# Mutating a nanobody against a KTSC domain-containing protein

The target is a KTSC domain-containing protein from the PVC group of bacteria, possibly just one domain of it. The modelled site spans strands, a neighbouring loop, and the last helix with its tail.

Target sequence: MKHDIEWVEKLEDRIKRKVRITFHGPNNIKWQFKRSDEEFWDYDTPPTAEDWNALEEKIDTLYHRRRQPYKHLELVRKQKKEAGL

Starting nanobody: QVQLQESGGGLVQAGGSLRLSCAASERNFSIYNMGWYRQAPGKEREFVATITYRGSTRYADSVKGRFTISRDNAKNTVYLQMNSLKPEDTAVYYCAAFVFRGGELYTYWGQGTQVTVSS

Predicted starting complex, target first:
């Protein structure tokens, strides 16, 4: 699977949650979620406020490390605001 | 495609109140985040208020304390209660729906309703 950013969160004892982000053109952010105790990726649960905050932190760090362009940081901030967060 | 229809605009005196409504055509309204935006002539469309599908709200600084966004999922409708209106609030007000599907966010806009606040 293709992605621009990926990270793993610990939810409970022995359960992890993987998050994948793909930037599709100038206006699209694709979210994918996977729990270690589930078989399939989740494409339908909207990201939480905490998920948006985590993405913003990750993209900000990657931008300052020159691993992601400013336009992706800007898009994340724009969409977070448009989603009411 | 989500269809949105705004209503409730009109002419009102400064200090007055209006209530805008936005009806959505889709059955899945309860999972949509909704918002109100406005555009005055010659200006860019600006954010006014949003309400998440779980009910959390956010407002532009210029309208805090005066405007209230709410939703009625049974009627597939979002509202904007506008109190203490000022001439600077004059604009076309647009309803927006933000739909998450297939991992991506989609935005749908209504046709707009005119609000005119006279002194």
């Amino acid at each position: 699977m293709k992605h621009d950013i990926e990270w793993v969160e610990k939810l409970e004892d022995r359960i992890k949650r993987k998050v994948r982000i793909t930037f599709h053109g100038p206006n699209n952010i694709k979210w994918q979620f996977k729990r270690s105790d589930e078989e399939f990726w989740d494409y339908d649960t909207p990201p939480t406020a905490e998920d948006w905050n985590a993405l913003e932190e990750k993209i900000d760090t990657l931008y300052h490390r020159r691993r992601q362009p400013y336009k992706h940081l800007e898009l994340v901030r724009k969409q977070k605001k448009e989603a009411g967060l | 495609q989500v269809q949105l229809q705004e209503s409730g605009g009109g002419l009102v005196q400064a200090g007055g109140s209006l209530r805008l409504s936005c009806a959505a055509s889709e059955r899945n309204f309860s999972i949509y985040n909704m918002g109100w935006y406005r555009q005055a002539p010659g200006k860019e469309r600006e954010f006014v208020a949003t309400i998440t599908y779980r009910g959390s709200t956010r407002y532009a600084d210029s309208v805090k304390g005066r405007f209230t966004i709410s939703r009625d999922n049974a009627k597939n409708t979002v509202y904007l209660q506008m109190n203490s209106l000022k001439p600077e609030d004059t604009a076309v007000y647009y309803c927006a729906a933000f739909v998450f599907r297939g991992g991506e966010l989609y935005t749908y806009w209504g046709q707009g309703t005119q609000v005119t606040v006279s002194s």

All structures and binding changes here are computed predictions, unconfirmed by measurement. Numbering is sequential along each chain, not by an antibody scheme. Each round is compared with the baseline, the best design so far.

## Round 1: G102R

Arginine replaces Gly102 in CDR3 of the starting binder, which has no reliable pose to read contacts from. The rank is essentially unchanged, so glycine stays. Arg102 only grazes target Lys30 and Tyr43.

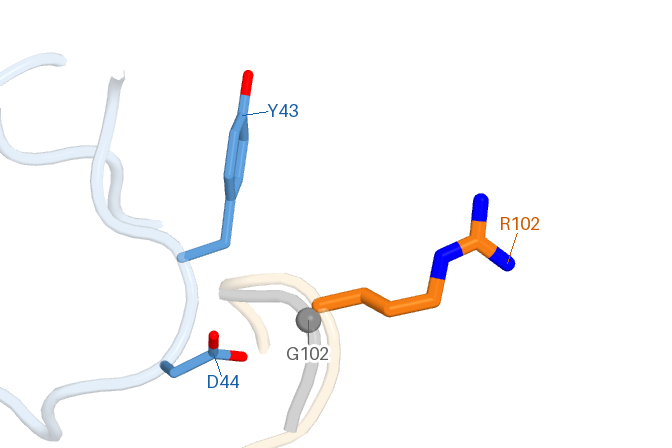
G102R near target Tyr43 and Asp44, with the old side chain gray, the new one orange and target residues blue. In every panel, a dashed line is a polar contact in that particular model; the discussion ignores those that don't recur across predictions.

## Round 2: G102P

The same glycine becomes proline. This variant ranks lower and is dropped. Proline may restrict the loop, but with neither design reliably placed, contacts offer no explanation.

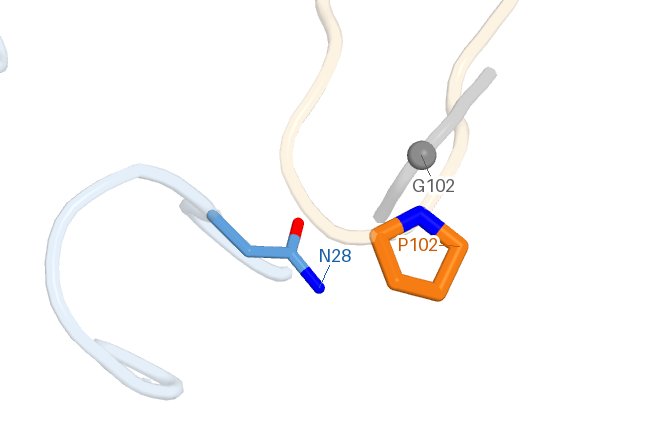
G102P near target Asn28, with the old binder laid onto the new pose.

## Round 3: Y32I

Binder Tyr32 in CDR1, its contacts likewise unknown, becomes isoleucine. The mutation is expected to enhance affinity and enters the baseline. A pose emerges, yet Ile32 makes no lasting target contact, so the benefit may be indirect.

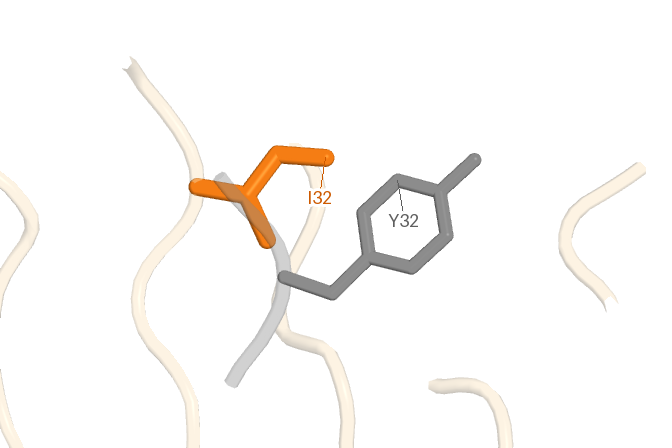
Y32I, with no target residue close enough to draw.

## Round 4: Y53W and F98R

Binder Tyr53 in CDR2 rests on target Pro46, and Phe98 in CDR3 on target Glu82 and Ala83. With tryptophan and arginine in their places, the design ranks far lower and is discarded. It has no dependable pose, and either mutation could be responsible.

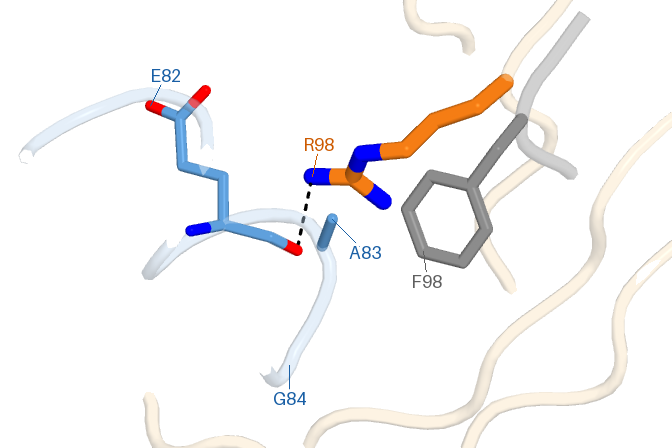
F98R near target Glu82, Ala83 and Gly84.

## Round 5: M34D

Aspartate replaces binder Met34, a CDR1 residue without steady target contact. Predicted affinity hardly moves, and the baseline stands. Asp34 also stays off the target. Elsewhere, gains and losses may cancel: binder Ile32 reaches target Pro46 and Glu104 bonds to target Asn28, while Thr50 and Tyr53 release target Gly84 and Pro46.

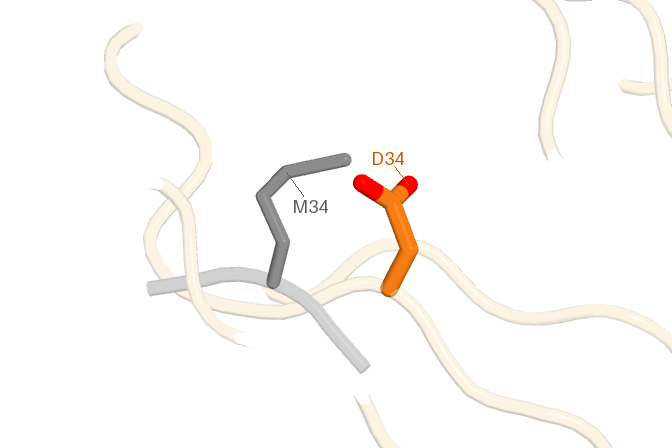
M34D, with no target residue within drawing range.

## Round 6: N33S and M34D

M34D returns alongside serine in place of binder Asn33, which brushes target Pro46. The pair is predicted to bind better, and both are kept. Ser33 hydrogen-bonds to the backbone of target Glu82, Ile32 settles against target Pro46 and Ala83, and Glu104 bonds to target Asn28, although binder Thr50, Tyr53 and Phe98 lose contacts. Since M34D alone is neutral, serine probably supplies the gain, its short hydroxyl side chain fitting close to the helix end.

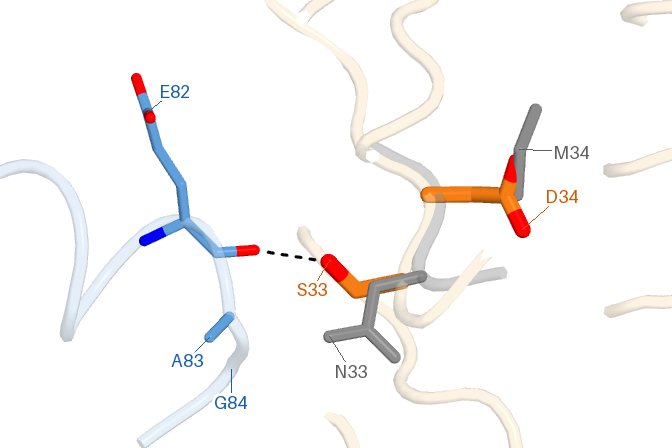
N33S and M34D near target Glu82, Ala83 and Gly84, with the old binder laid onto the new pose.

## Round 7: R54S

Binder Arg54 in CDR2, which has no steady target partner, is shortened to serine. The design ranks about level and is not adopted. Ser54 finds no partner either, suggesting that this position contributes little.

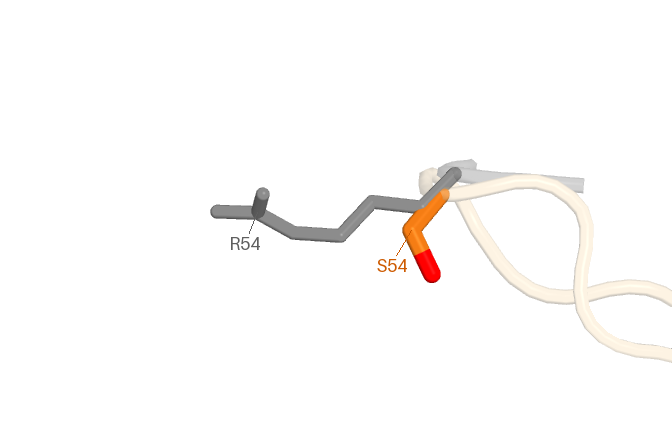
R54S, with no target residue near enough to show.

## Round 8: I32Y

Binder Ile32, lying against target Pro46 and Ala83, reverts to tyrosine. This is expected to reduce affinity, so isoleucine remains. Tyr32 adds packing and hydrogen-bonds to target Trp52 and the Pro47 backbone. However, binder Ser33 and Arg58 lose their bonds to the backbone of target Glu82 and Leu85. The larger ring apparently displaces more valuable interactions than it adds.

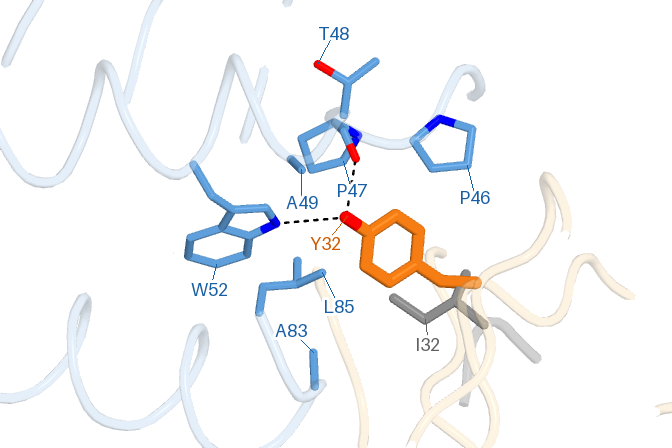
I32Y among target Pro46, Pro47, Trp52, Ala83 and Leu85.

## Round 9: F98S and L105Y

In CDR3, Phe98 leans on target Glu82 and Leu105 on target Gln79. Changing them to serine and tyrosine lowers the rank, and neither is kept. Ser98 bonds to the target Glu82 backbone, while Tyr105 meets target Pro47, Trp52 and Ala83, hydrogen-bonding to Trp52. Binder Arg58 again loses its bond to the tail, which may contribute.

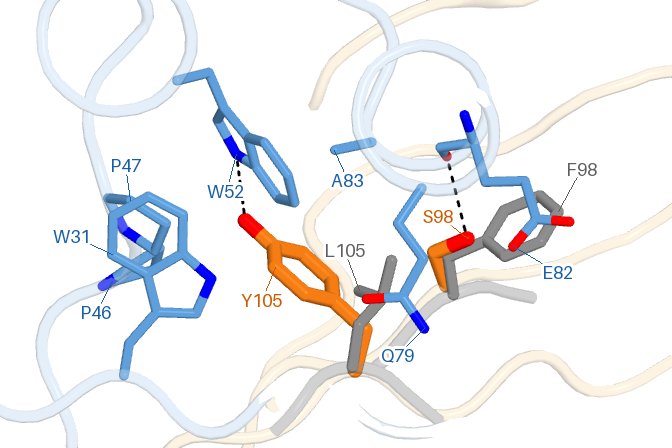
F98S and L105Y near target Pro47, Trp52, Gln79, Glu82 and Ala83.

## Round 10: E104D

Binder Glu104 hydrogen-bonds to target Asn28 and lies along Lys30. With aspartate here, the design is predicted to bind worse and is set aside. Asp104 forms a salt bridge with target Lys30, but the Asn28 bond disappears, as does binder Arg58's bond to target Leu85. The charge is unchanged, so glutamate's longer reach probably matters.

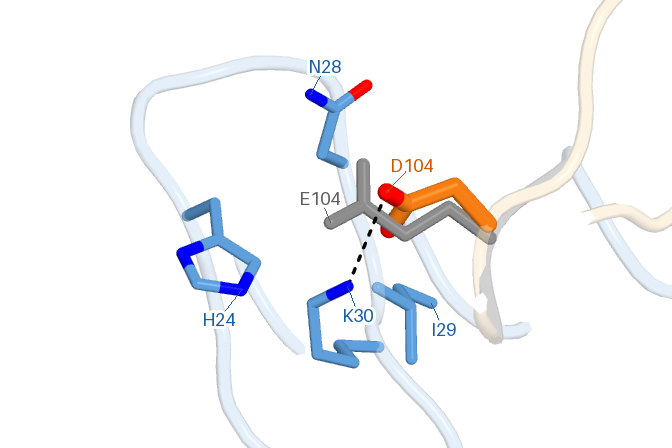
E104D beside target His24, Asn28 and Lys30.

## Round 11: T107P

Proline replaces binder Thr107, a CDR3 residue that skims target Glu82. The variant ranks higher and becomes the baseline. Pro107 has no steady target contact, but binder Leu105 now also rests on target Glu82. Proline's ring restricts the backbone and may hold the loop in a useful shape.

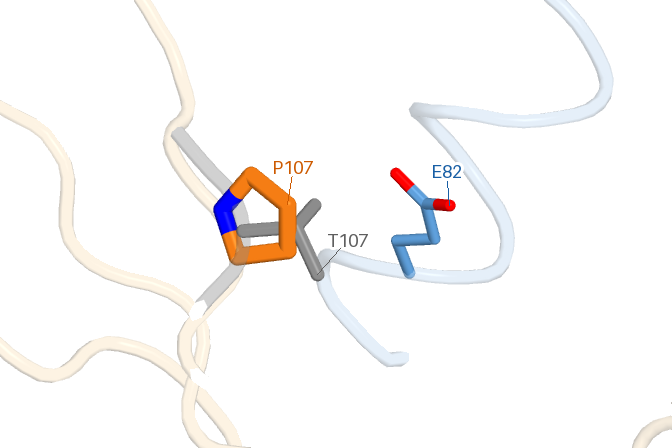
T107P near target Glu82.

## Round 12: G102R and L105Y

Binder Gly102 lightly touches target Lys30, Tyr43 and Asp44, while Leu105 covers target Gln79 and Glu82. Substituting arginine and tyrosine is expected to reduce affinity sharply, so the baseline holds. Arg102 remains peripheral, Tyr105 again turns to target Pro47, Trp52 and Ala83, and binder Ile32 loses Ala83. Tyrosine is the likelier cause, perhaps by crowding Ile32, though it is never tested alone.

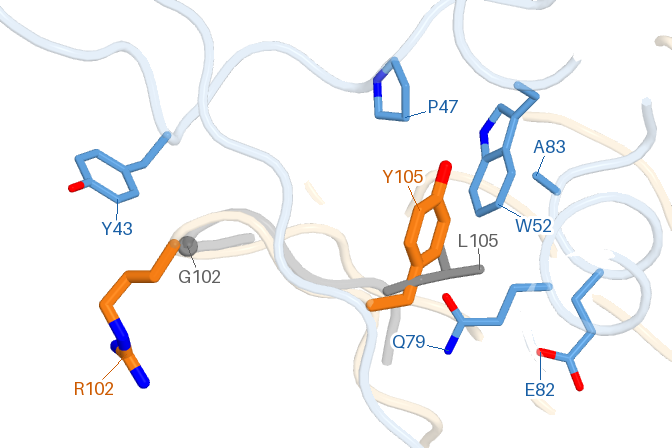
G102R and L105Y near target Tyr43, Pro47, Trp52, Gln79 and Ala83.

## Round 13: F98R

Binder Phe98, packed against target Glu82, becomes arginine on its own. The design ranks far lower and is rejected. It adopts a different pose, with Arg98 salt-bridged to target Glu9 and bonded to the Glu50 backbone. A neighbouring glutamate need not call for a positive charge: the original pose seems to rely on nonpolar packing here.

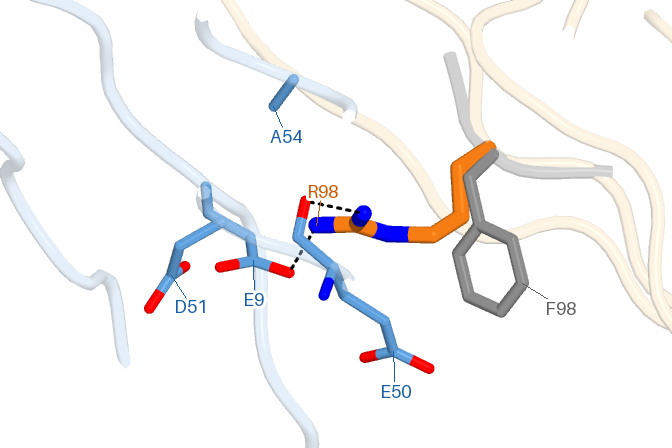
F98R near target Glu9 and Glu50, with the old binder laid onto the new pose.

## Round 14: F100L and E104R

Binder Phe100 nestles against target Trp31 and the loop from Asp44 to Pro47, while Glu104 bonds to target His24 and Asn28. With leucine and arginine, predicted binding is much worse, and both are dropped. The pose shifts, Leu100 retains only target Pro47, and Arg104 scarcely reaches the target. Lost aromatic surface and repulsion from target Lys30 are both plausible causes.

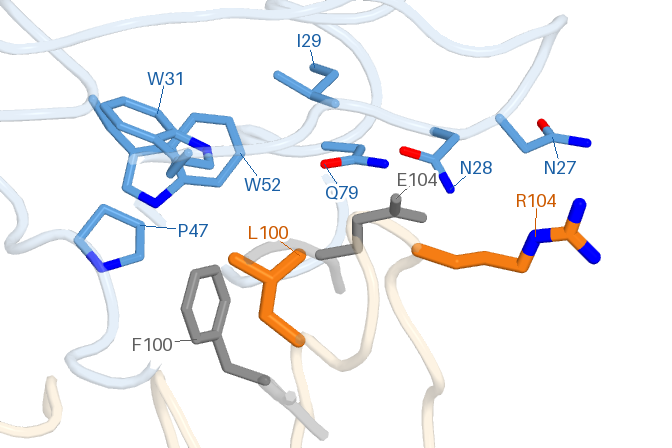
F100L and E104R near target Asn27, Asn28, Trp31, Pro47 and Gln79.

## Round 15: G103F and L105Q

Binder Gly103 makes backbone-to-backbone hydrogen bonds with target Trp31 and Tyr43, and Leu105 sits on the target helix. Phenylalanine and glutamine in their places rank far lower and are not retained. No credible pose remains. Bulk at 103 may block the backbone pairing, while glutamine may weaken the helix packing.

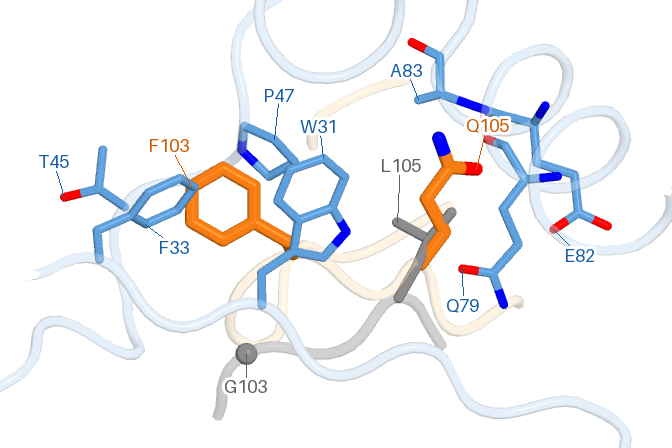
G103F and L105Q laid onto the earlier design's pose, near target Trp31, Pro47, Gln79 and Glu82.

## Round 16: S33M and R58V

Binder Ser33 and Arg58, bonded to the backbone of target Glu82 and Leu85, become methionine and valine. A large loss of affinity is predicted, leaving the baseline in place. Met33 touches target Ala83 and Val58 target Gly84, but neither side chain can donate a hydrogen bond. That probably contributes, along with packing lost by binder Ile32, Thr52 and Phe98.

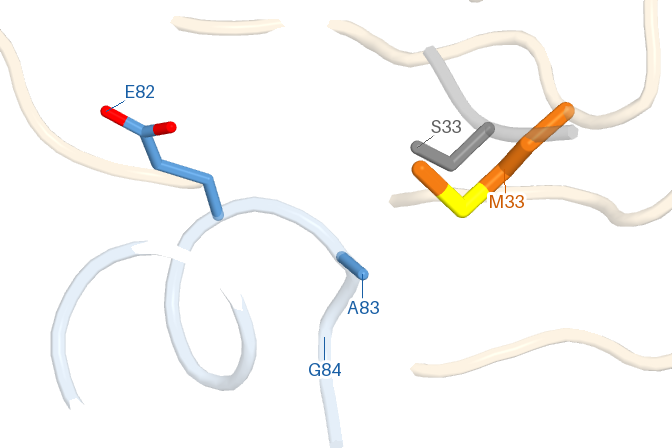
S33M beside target Glu82, Ala83 and Gly84.

## Round 17: G103W and E104W

Tryptophans replace binder Gly103, paired with target Trp31 and Tyr43, and Glu104, bonded to target His24 and Asn28. The variant is predicted to bind far worse and is discarded. It cannot be placed reliably, perhaps because the rings keep CDR3 from approaching the strands.

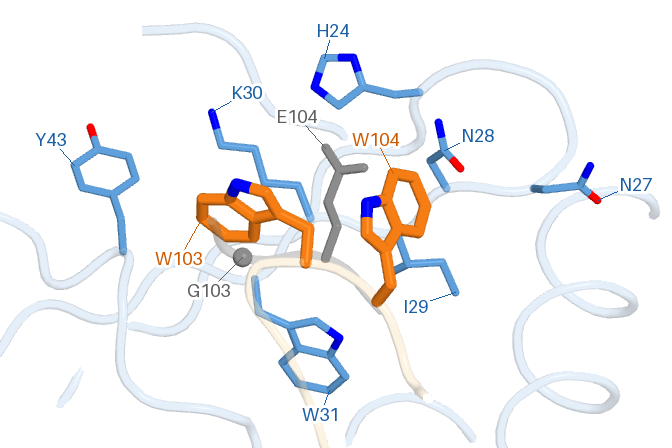
G103W and E104W near target His24, Asn28, Lys30, Trp31 and Tyr43.

## Round 18: G102A

Binder Gly102, at the fringe of target Lys30, Tyr43 and Asp44, becomes alanine. The rank barely changes, and glycine is retained. Ala102 makes the same glancing contacts, suggesting room for a methyl group but little to gain from it.

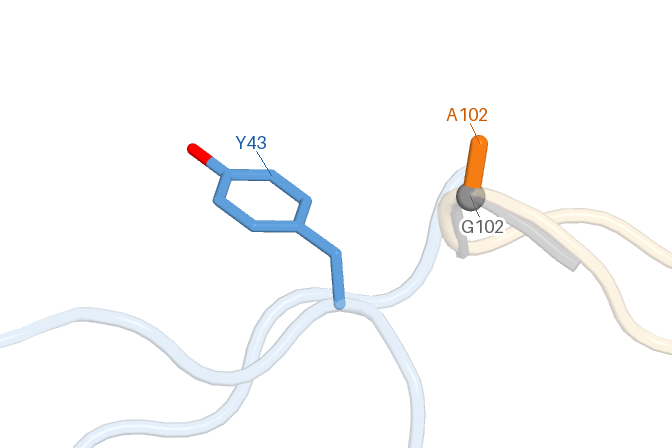
G102A near target Tyr43.

## The design with Y32I, N33S, M34D and T107P

The best design is the baseline from round 11. It ranks far higher than the start, and its interface is predicted with moderate confidence.

Final nanobody: QVQLQESGGGLVQAGGSLRLSCAASERNFSIISDGWYRQAPGKEREFVATITYRGSTRYADSVKGRFTISRDNAKNTVYLQMNSLKPEDTAVYYCAAFVFRGGELYPYWGQGTQVTVSS

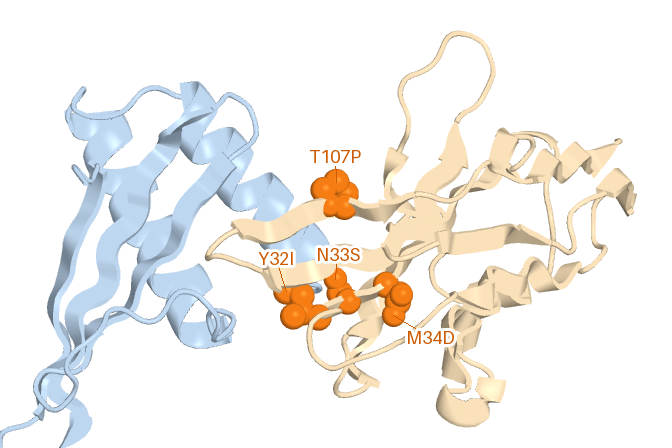
The final complex, with the target pale blue, the binder pale orange and side chains that differ from the start as orange spheres.

## What this target wants from a binder

Along the target's strands and loop, the predictions favor a close-fitting CDR3: aromatic Phe100 against target Trp31 and Asp44 to Pro47, Gly103 for backbone pairing, and a long acidic Glu104 reaching target His24 and Asn28. The preferences at 100 and 103 are inferred only from paired mutations.

At the helix and tail, they favor nonpolar packing from binder Ile32, Phe98 and Leu105, with Thr50 and Thr52 against target Gly84. Small, polar Ser33 and long Arg58 supply hydrogen bonds to the target backbone. Binder Pro107 seems to help indirectly, while positions 34 and 54 tolerate the changes tried.

The predictions argue against binder tyrosine at 32, arginine at 98, proline at 102 and aspartate at 104, and less directly against bulk at 103 or tyrosine at 105. New contacts do not appear to pay when they cost the hydrogen bonds from Ser33 and Arg58 to the target's helix end and tail.